# Side-chain swaps in a minibinder for a FeoC-like regulator

The target is the FeoC-like transcriptional regulator from Alistipes.

Target sequence: MTRHDELLAEAVLREVRGLTTRQAVLRLFELGLVSRRGCEQCAIRDEIGRLEKEGMSRCEAFEVTAGKLCCSYEKVRNAFYNTYKH

Starting minibinder: NNSSSAAAGGQLTKKMREDRAVIEVLLDLYEEAIKESDSPEKEEGRREVKRFRRQVKRLKKGGTEEAWKNLLFKTALSLIRFIAAIDN

Predicted structure:
């Protein structure tokens, strides 16, 4: 790790110092350092994959995932198929 | 700058360096949460952190920008799940 990379990591750590881990993650979202859309897509695809592996149909998995992640069915479907095209 | 598109040969783009910095902070936070936990999930958390640190080392050798972003997201999600598990 370069000295520049170490200083970047220290700067990020300063932004979350003294916060609980949950608060620190939320702060990273607020600062834009962790993309909400990227995490949502990853979480959605991960959950759909898990549910389908357990035998659930894709459409049912969309419904369950939408409820679990507190987002719309349409958001889940779009994230699964092609969120980053637009 | 063509080297920014693929990180071939272990060179990191600015975006990759920024993502790596955030991943390192997330892992430090993960380790703090593990240290303060007295639950059975402590050992699973340690295994997850070790896995993510190995993936950081692997991506430094030739990861794409997409791979770095995906690692950042997976690290954040794993930490969130760990926090939720120990809070309950």
């Amino acid at each position: 790790m370069t000295r520049h990379d170490e200083l970047l990591a220290e700067a990020v750590l300063r932004e979350v110092r003294g916060l609980t881990t949950r608060q620190a993650v939320l702060r990273l979202f607020e600062l834009g350092l962790v993309s909400r859309r990227g995490c949502e897509q990853c979480a959605i695809r991960d959950e759909i994959g898990r549910l389908e592996k357990e035998g659930m149909s894709r459409c049912e998995a969309f419904e369950v995932t939408a409820g679990k992640l507190c987002c719309s069915y349409e958001k889940v479907r779009n994230a699964f198929y092609n969120t980053y095209k637009h | 700058n063509n080297s920014s598109s693929a990180a071939a040969g272990g060179q990191l783009t600015k975006k990759m360096r920024e993502d790596r910095a955030v991943i390192e902070v997330l892992l430090d936070l993960y380790e703090e949460a593990i240290k303060e936990s007295d639950s059975p999930e402590k050992e699973e958390g340690r295994r997850e952190v070790k896995r993510f640190r190995r993936q950081v080392k692997r991506l430094k050798k030739g990861g794409t920008e997409e791979a770095w972003k995906n690692l950042l997201f997976k690290t954040a999600l794993s930490l969130i799940r760990f926090i939720a598990a120990i809070d309950n």

Every structure and every effect on binding described here is a computed prediction, not a measurement.

## 1. L77F

Leu77, in the binder's third helix, rests against the target's Cys42 and Ala43. Swapping it for phenylalanine is a predicted regression from the parent, meaning the best design so far. The mutant cannot be placed reliably on the target, perhaps because a rigid ring fits this spot poorly. Leu77 stays.

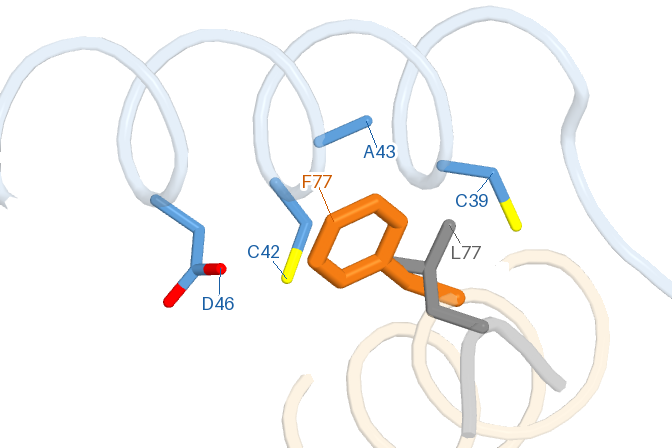
L77F, with the old side chain in gray, the new one in orange, and target Cys39, Cys42, Ala43 and Asp46 in blue. The close-ups each come from a single predicted structure, whose polar contacts are dashed; the discussion ignores those that don't recur across predictions.

## 2. L77M

The same leucine, beside target Cys42 and Ala43, now becomes methionine. Engineered into the parent, L77M roughly preserves predicted binding. A flexible hydrophobic chain may be easier to accommodate than a ring, though this mutant's placement is also uncertain. The parent is unchanged.

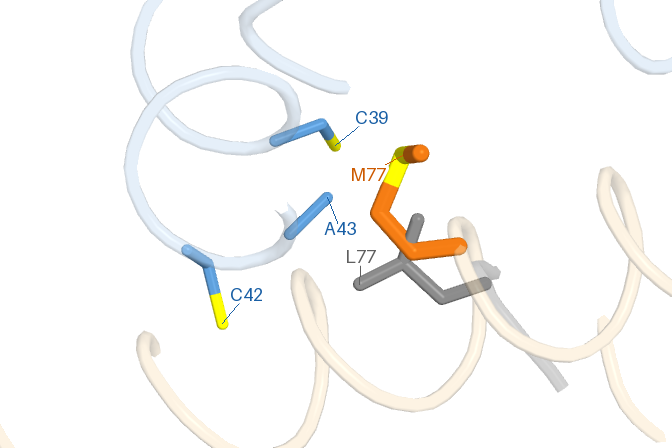
L77M beside target Cys39, Cys42 and Ala43.

## 3. V25D and A33L

In the binder's first helix, Val25 nestles among target Ala9, Val12 and Leu13, while Ala33 grazes target Thr21. It would seem that V25D and A33L together leave predicted affinity lower. No dependable binding arrangement emerges, and both are dropped. Burying a charge in a hydrophobic patch is a likely cost, but neither swap is tested alone.

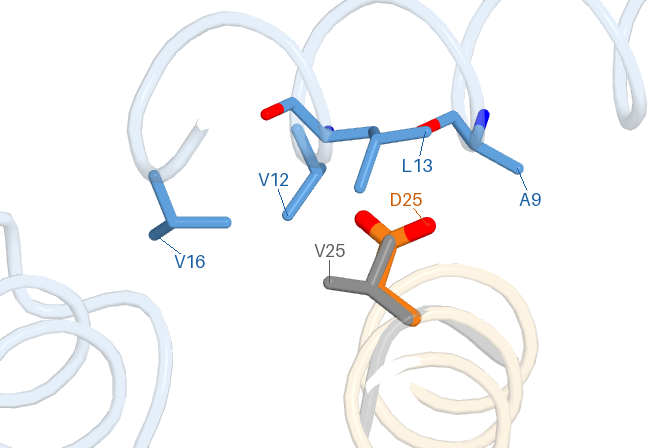
V25D laid onto the parent's pose, with target Ala9, Val12, Leu13 and Val16.

## 4. L29W

Binder Leu29, in the first helix, lies against target Ala24. Tryptophan here is a computed step back from the parent. The mutant's position on the target is unresolved, but the double ring may need more room than the site offers. Leu29 stays.

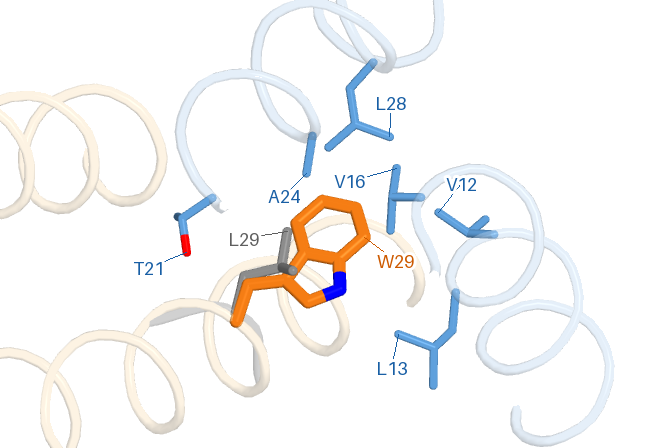
L29W laid onto the parent's pose, with target Val12, Leu13, Val16, Thr21, Ala24 and Leu28.

## 5. R17H and L79Y

Arg17, in the binder's first helix, skims target His4, Asp5 and Leu8, and Leu79, in the third, contacts target Thr21 and Val25. Built into the parent, R17H and L79Y loosen predicted binding. With no trustworthy model of the complex, the lost charge and the added bulk both remain suspects. Neither swap is kept.

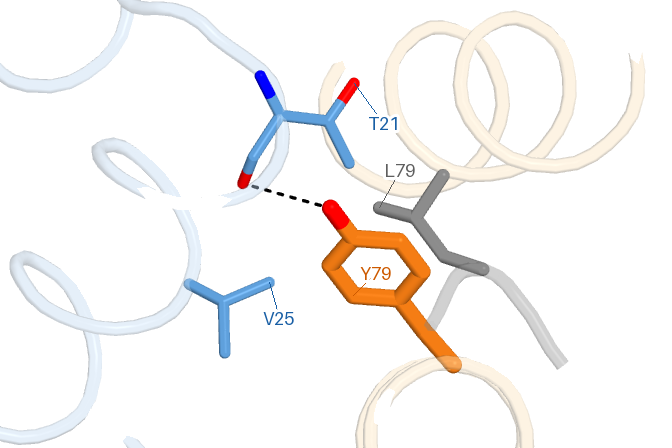
L79Y beside target Thr21 and Val25.

## 6. F73S

Phe73, in the binder's third helix, spreads across target Ser35, Gly38, Cys39 and Cys42. F73S appears to leave predicted affinity far higher. Serine contacts only Gly38 and Cys39 of that group. Glycine lets a neighboring helix approach closely, so a small side chain opposite it may allow a snugger fit. This mutant becomes the parent.

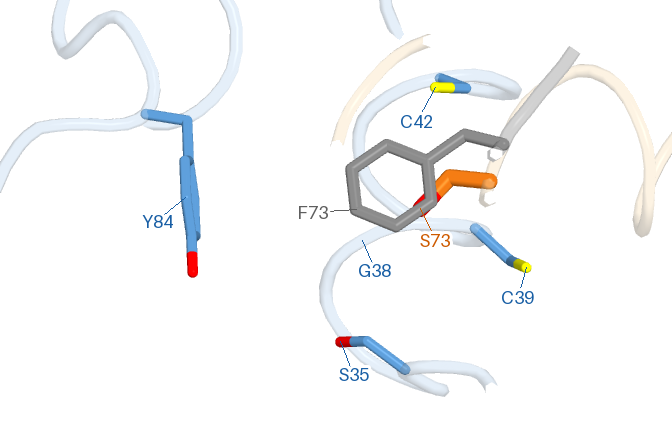
F73S with target Ser35, Gly38, Cys39, Cys42 and Tyr84.

## 7. E18N and L79A

Glu18, in the binder's first helix, brushes target Leu8, and binder Leu79 leans on target Thr21 and Val25. E18N with L79A is a predicted regression. Asn18 settles against Leu8, but Ala79 makes no consistent contact with the target. Lost hydrophobic packing could be responsible, although the two effects cannot be separated. Both are discarded.

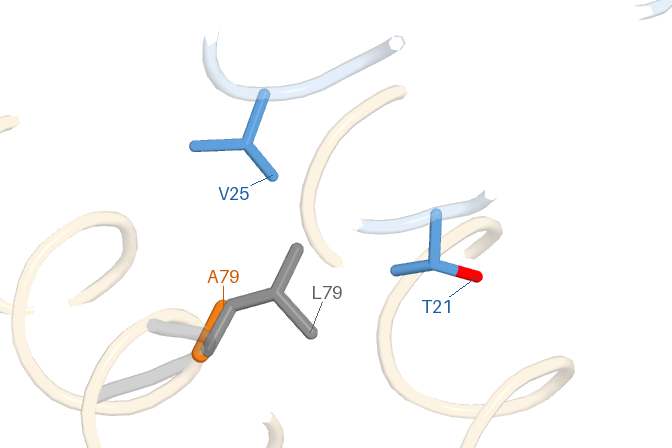
L79A beside target Thr21 and Val25.

## 8. E18L

Binder Glu18, with its glancing contact to target Leu8, now becomes leucine. Introduced into the parent, E18L tightens modelled binding. Leu18 reaches target Leu33, while binder Lys74 eases away from target Cys42. Pairing two leucines probably suits this greasy surface better than holding a charge beside it. E18L is carried forward.

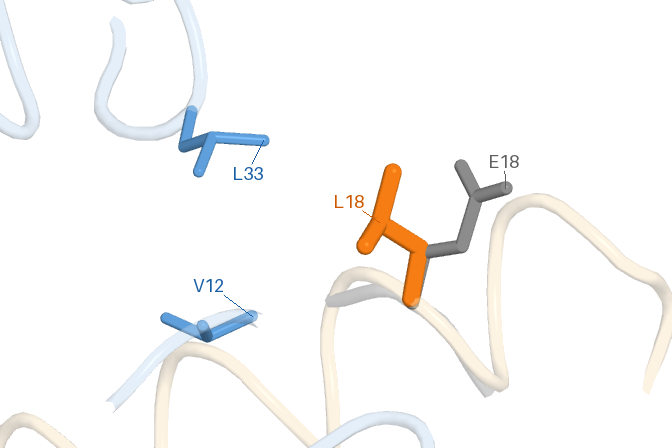
E18L beside target Val12 and Leu33.

## 9. L29P

Proline replaces binder Leu29, the partner of target Ala24. It would seem that L29P leaves computed affinity far lower. Pro29 only grazes target Thr21, although binder Lys74 and Ala76 pick up contacts with target Cys42 and Val34, respectively. Proline cannot donate a backbone hydrogen bond, so it likely distorts the helix as well as removing packing. The parent stands.

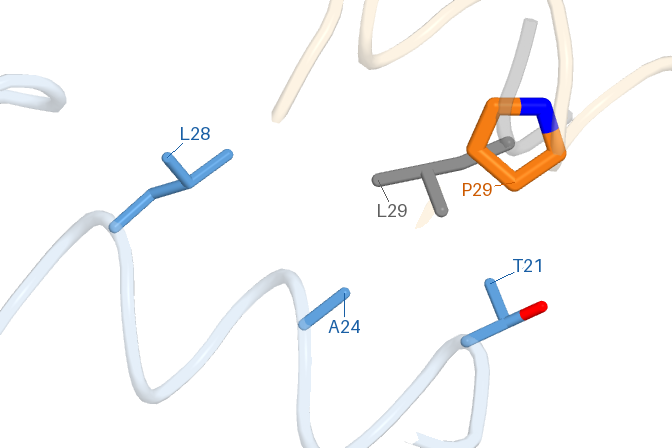
L29P with target Thr21, Ala24 and Leu28.

## 10. E66R

Glu66, in the binder's third helix, only just reaches target Asn82. Reversing its charge with E66R brings essentially no predicted change from the parent. Arg66 lies against target Tyr84, but this peripheral contact seems to add little. Glu66 stays.

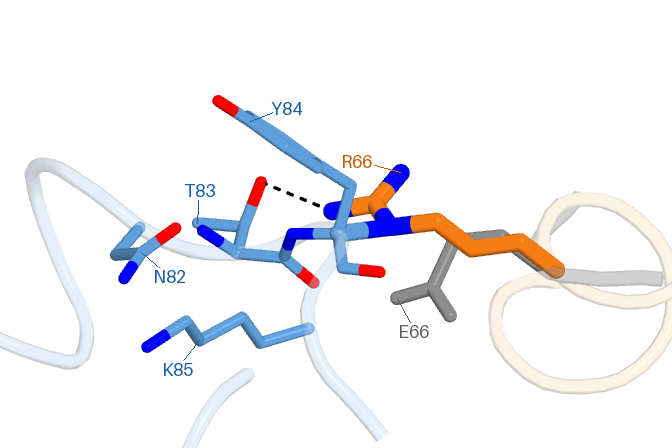
E66R near target Asn82, Thr83, Tyr84 and Lys85.

## 11. V22L

Val22, in the binder's first helix, fits against target Val12 and Leu33. Engineered into the parent, V22L greatly loosens predicted binding. Leu22 keeps both partners and binder Lys74 regains target Cys42, but binder Leu18 loses target Leu33. The longer side chain may crowd its neighbor off their shared patch. Val22 is retained.

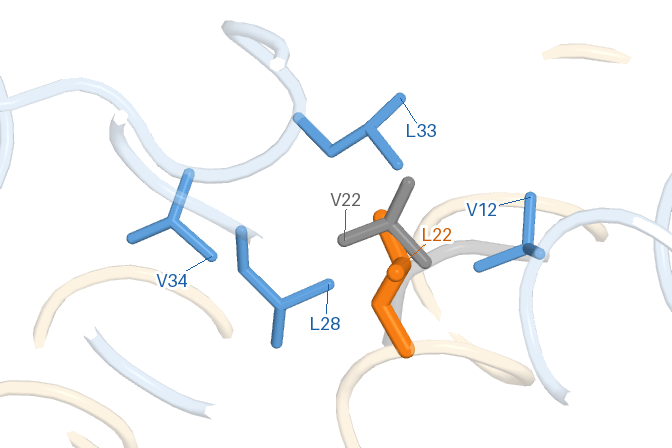
V22L among target Val12, Leu28, Leu33 and Val34.

## 12. L18Y

Binder Leu18, which touches target Leu33, is swapped for tyrosine. L18Y appears to leave expected affinity lower. Tyr18 meets target Leu8 instead, as glutamate and asparagine did, which suggests that reaching Leu33 is what makes this position useful. Leu18 stays.

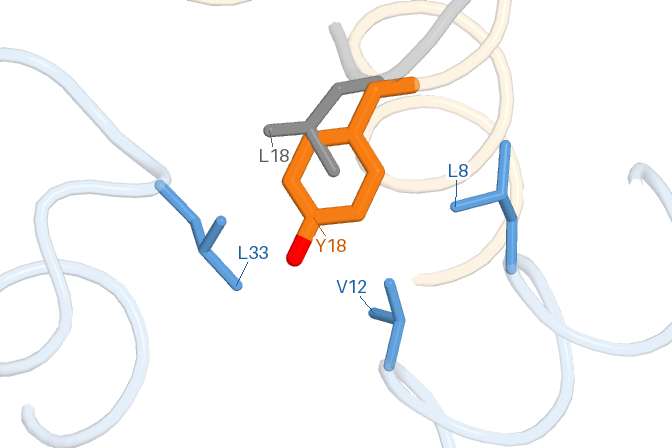
L18Y with target Leu8, Val12 and Leu33.

## 13. K74R and D87E

In the binder's third helix, Lys74 lightly touches target Cys42, and Asp87 forms a salt bridge with target Arg22. K74R with D87E is a predicted improvement on the parent.

Arg74 lies along Cys42 and forms a salt bridge with target Asp46, while Glu87 keeps the bridge to Arg22. Binder Arg17 also gains a hydrogen bond to target Thr2. Both swaps conserve charge and extend reach, which may ease pairing, but neither can be credited alone. Both join the parent.

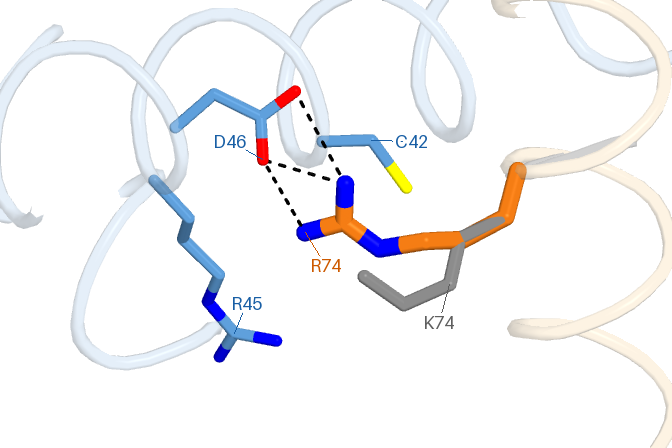
K74R beside target Cys42, Arg45 and Asp46.

## 14. R20I

Arg20, in the binder's first helix, forms a salt bridge with target Asp5. Placed in the parent, R20I more or less preserves computed binding. Ile20 finds no lasting partner, and binder Arg17 loses its hydrogen bond to target Thr2. These polar links may be worth little because water competes for them. The swap is not adopted.

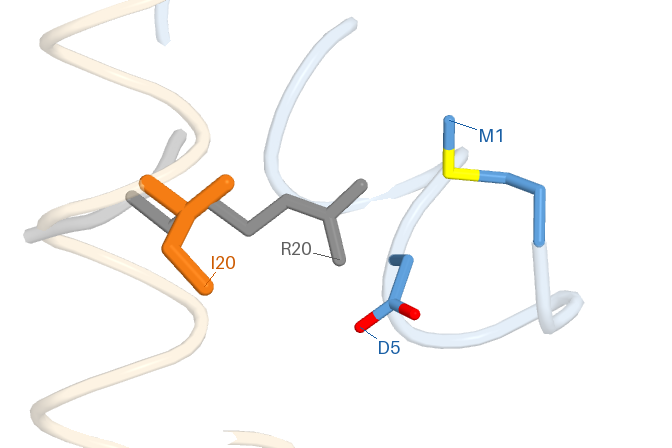
R20I near target Met1 and Asp5.

## 15. V22I and I83Y

Binder Val22 contacts target Val12 and Leu33, and Ile83, in the binder's third helix, contacts target Thr21. It would seem that V22I and I83Y leave predicted affinity much lower.

Tyr83 touches target Thr21 and Arg22, but Ile22 gives up Val12. Binder Leu18 loses target Leu33, and binder Arg17 its bond to target Thr2. The resemblance to V22L suggests crowding at position 22, though the tyrosine may contribute. Both swaps are dropped.

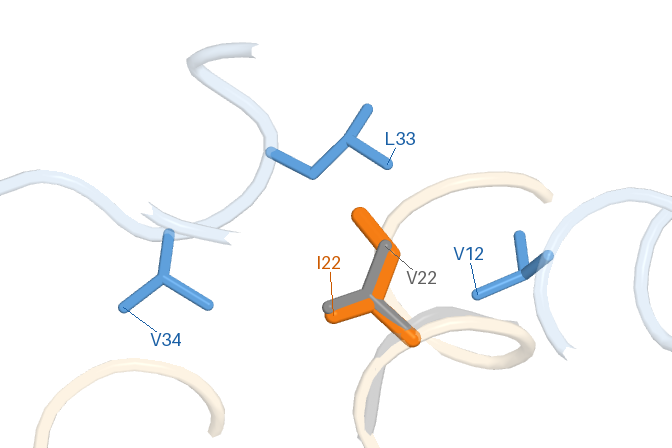
V22I with target Val12, Leu33 and Val34.

## 16. L72Y

Leu72, in the binder's third helix, sits against Val34 in a target loop. L72Y is a large predicted regression. The mutant has no reliable placement, so contacts cannot explain the result, but a bulky ring with a polar tip may fit poorly against valine. Leu72 stays.

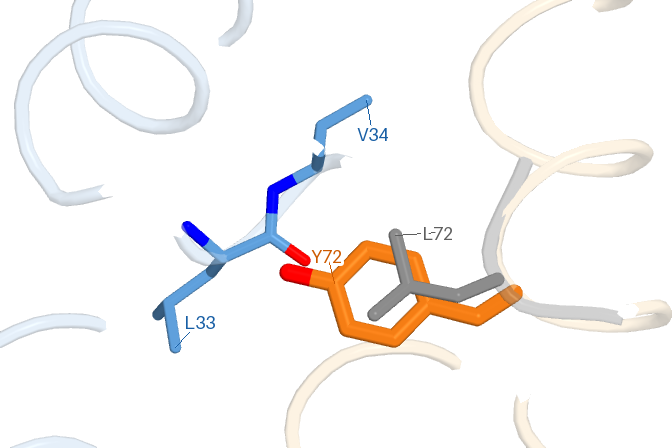
L72Y beside target Leu33 and Val34.

## 17. R20K

Lysine keeps the positive charge with which binder Arg20 pairs with target Asp5. Built into the parent, R20K leaves modelled binding about intact. Lys20 holds no steady contact, and the bond from binder Arg17 to target Thr2 disappears again. As with isoleucine, the salt bridge looks dispensable. The parent is unchanged.

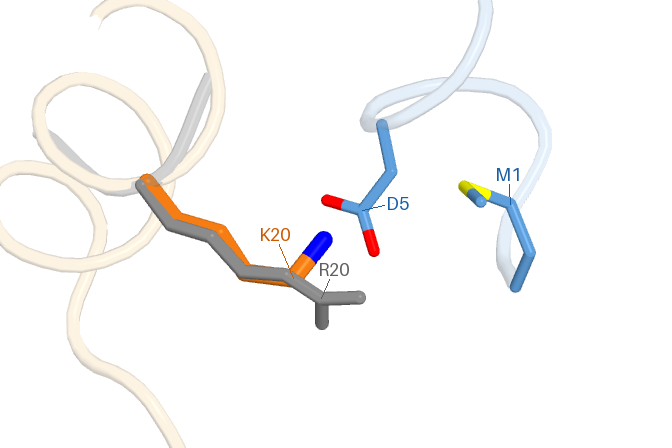
R20K near target Met1 and Asp5.

## 18. A76I

Ala76, in the binder's third helix, makes faint contact with target Val34 and Cys39. A76I seems to leave predicted affinity far lower. Yet Ile76 touches target Val25, Phe29 and Val34, and binder Arg17 gains target His4. The added contacts do not explain the drop; possibly the extra bulk wedges the surfaces out of their best fit. Ala76 stays.

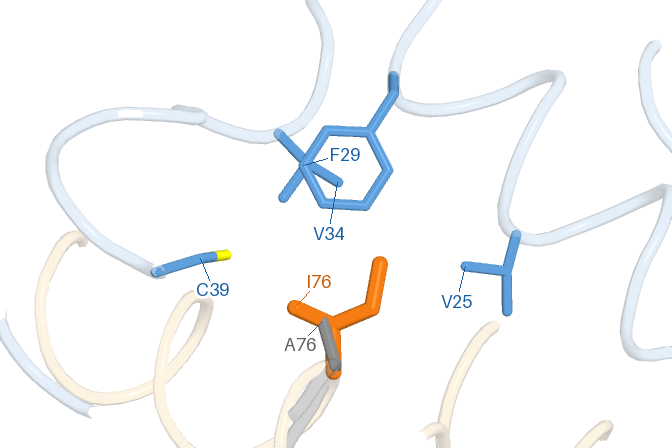
A76I among target Val25, Phe29, Val34 and Cys39.

## 19. I83Q

Binder Ile83 rests on target Thr21. Swapping it for glutamine amounts to no real change in predicted binding. Gln83 keeps the same partner, suggesting that this site accepts a polar side chain too. The swap is not kept.

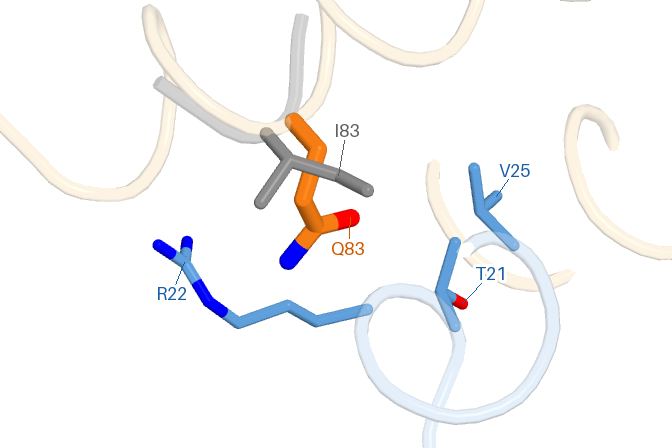
I83Q with target Thr21, Arg22 and Val25.

## What this target wants from a binder

The best design carries E18L, F73S, K74R and D87E. It is predicted to bind far better than the start, with a confidently modelled interface.

Final sequence: NNSSSAAAGGQLTKKMRLDRAVIEVLLDLYEEAIKESDSPEKEEGRREVKRFRRQVKRLKKGGTEEAWKNLLSRTALSLIRFIAAIEN

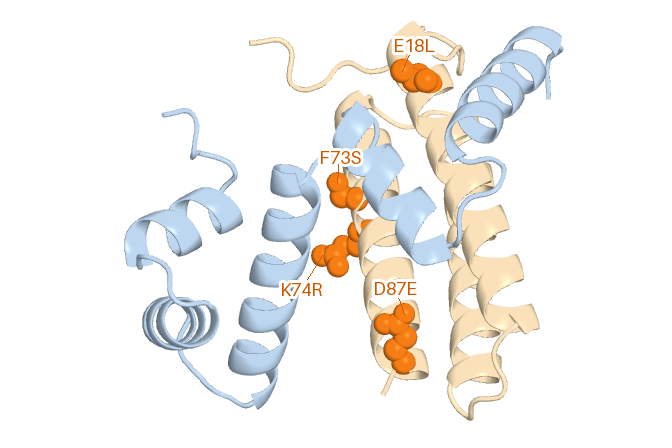
The final complex, with the target in pale blue, the binder in pale orange, and side chains that differ from the start as orange spheres.

The predictions favor an aliphatic face on the binder's first helix. Leu18 and Val22 share target Leu33, while Ala21, Val22 and Val25 cover the target's Leu8, Ala9, Val12 and Leu13. Binder Leu26 and Leu29 extend the strip to target Leu28 and Ala24.

On the third helix, they favor small residues at 73 and 76, surrounded by medium-sized hydrophobic ones. Binder Leu72 meets target Val34, Leu77 meets target Cys42 and Ala43, and Leu79 and Ile80 together cover target Thr21, Val25 and Phe29. Long charged side chains complete the interface, with binder Arg74 and Arg81 pairing with target Asp46, and binder Glu87 with target Arg22. Binder positions 20 and 66 look tolerant, and 83 accepts glutamine.

The predictions disfavor extra bulk at binder positions 22 and 76, proline at 29, and the aromatic rings tried at 18, 29, 72, 73 and 77. Paired swaps also caution, less firmly, against a charge at 25 or a change of size at 79. Across this interface, a side chain that fits its space appears to matter more than one that touches more of the target.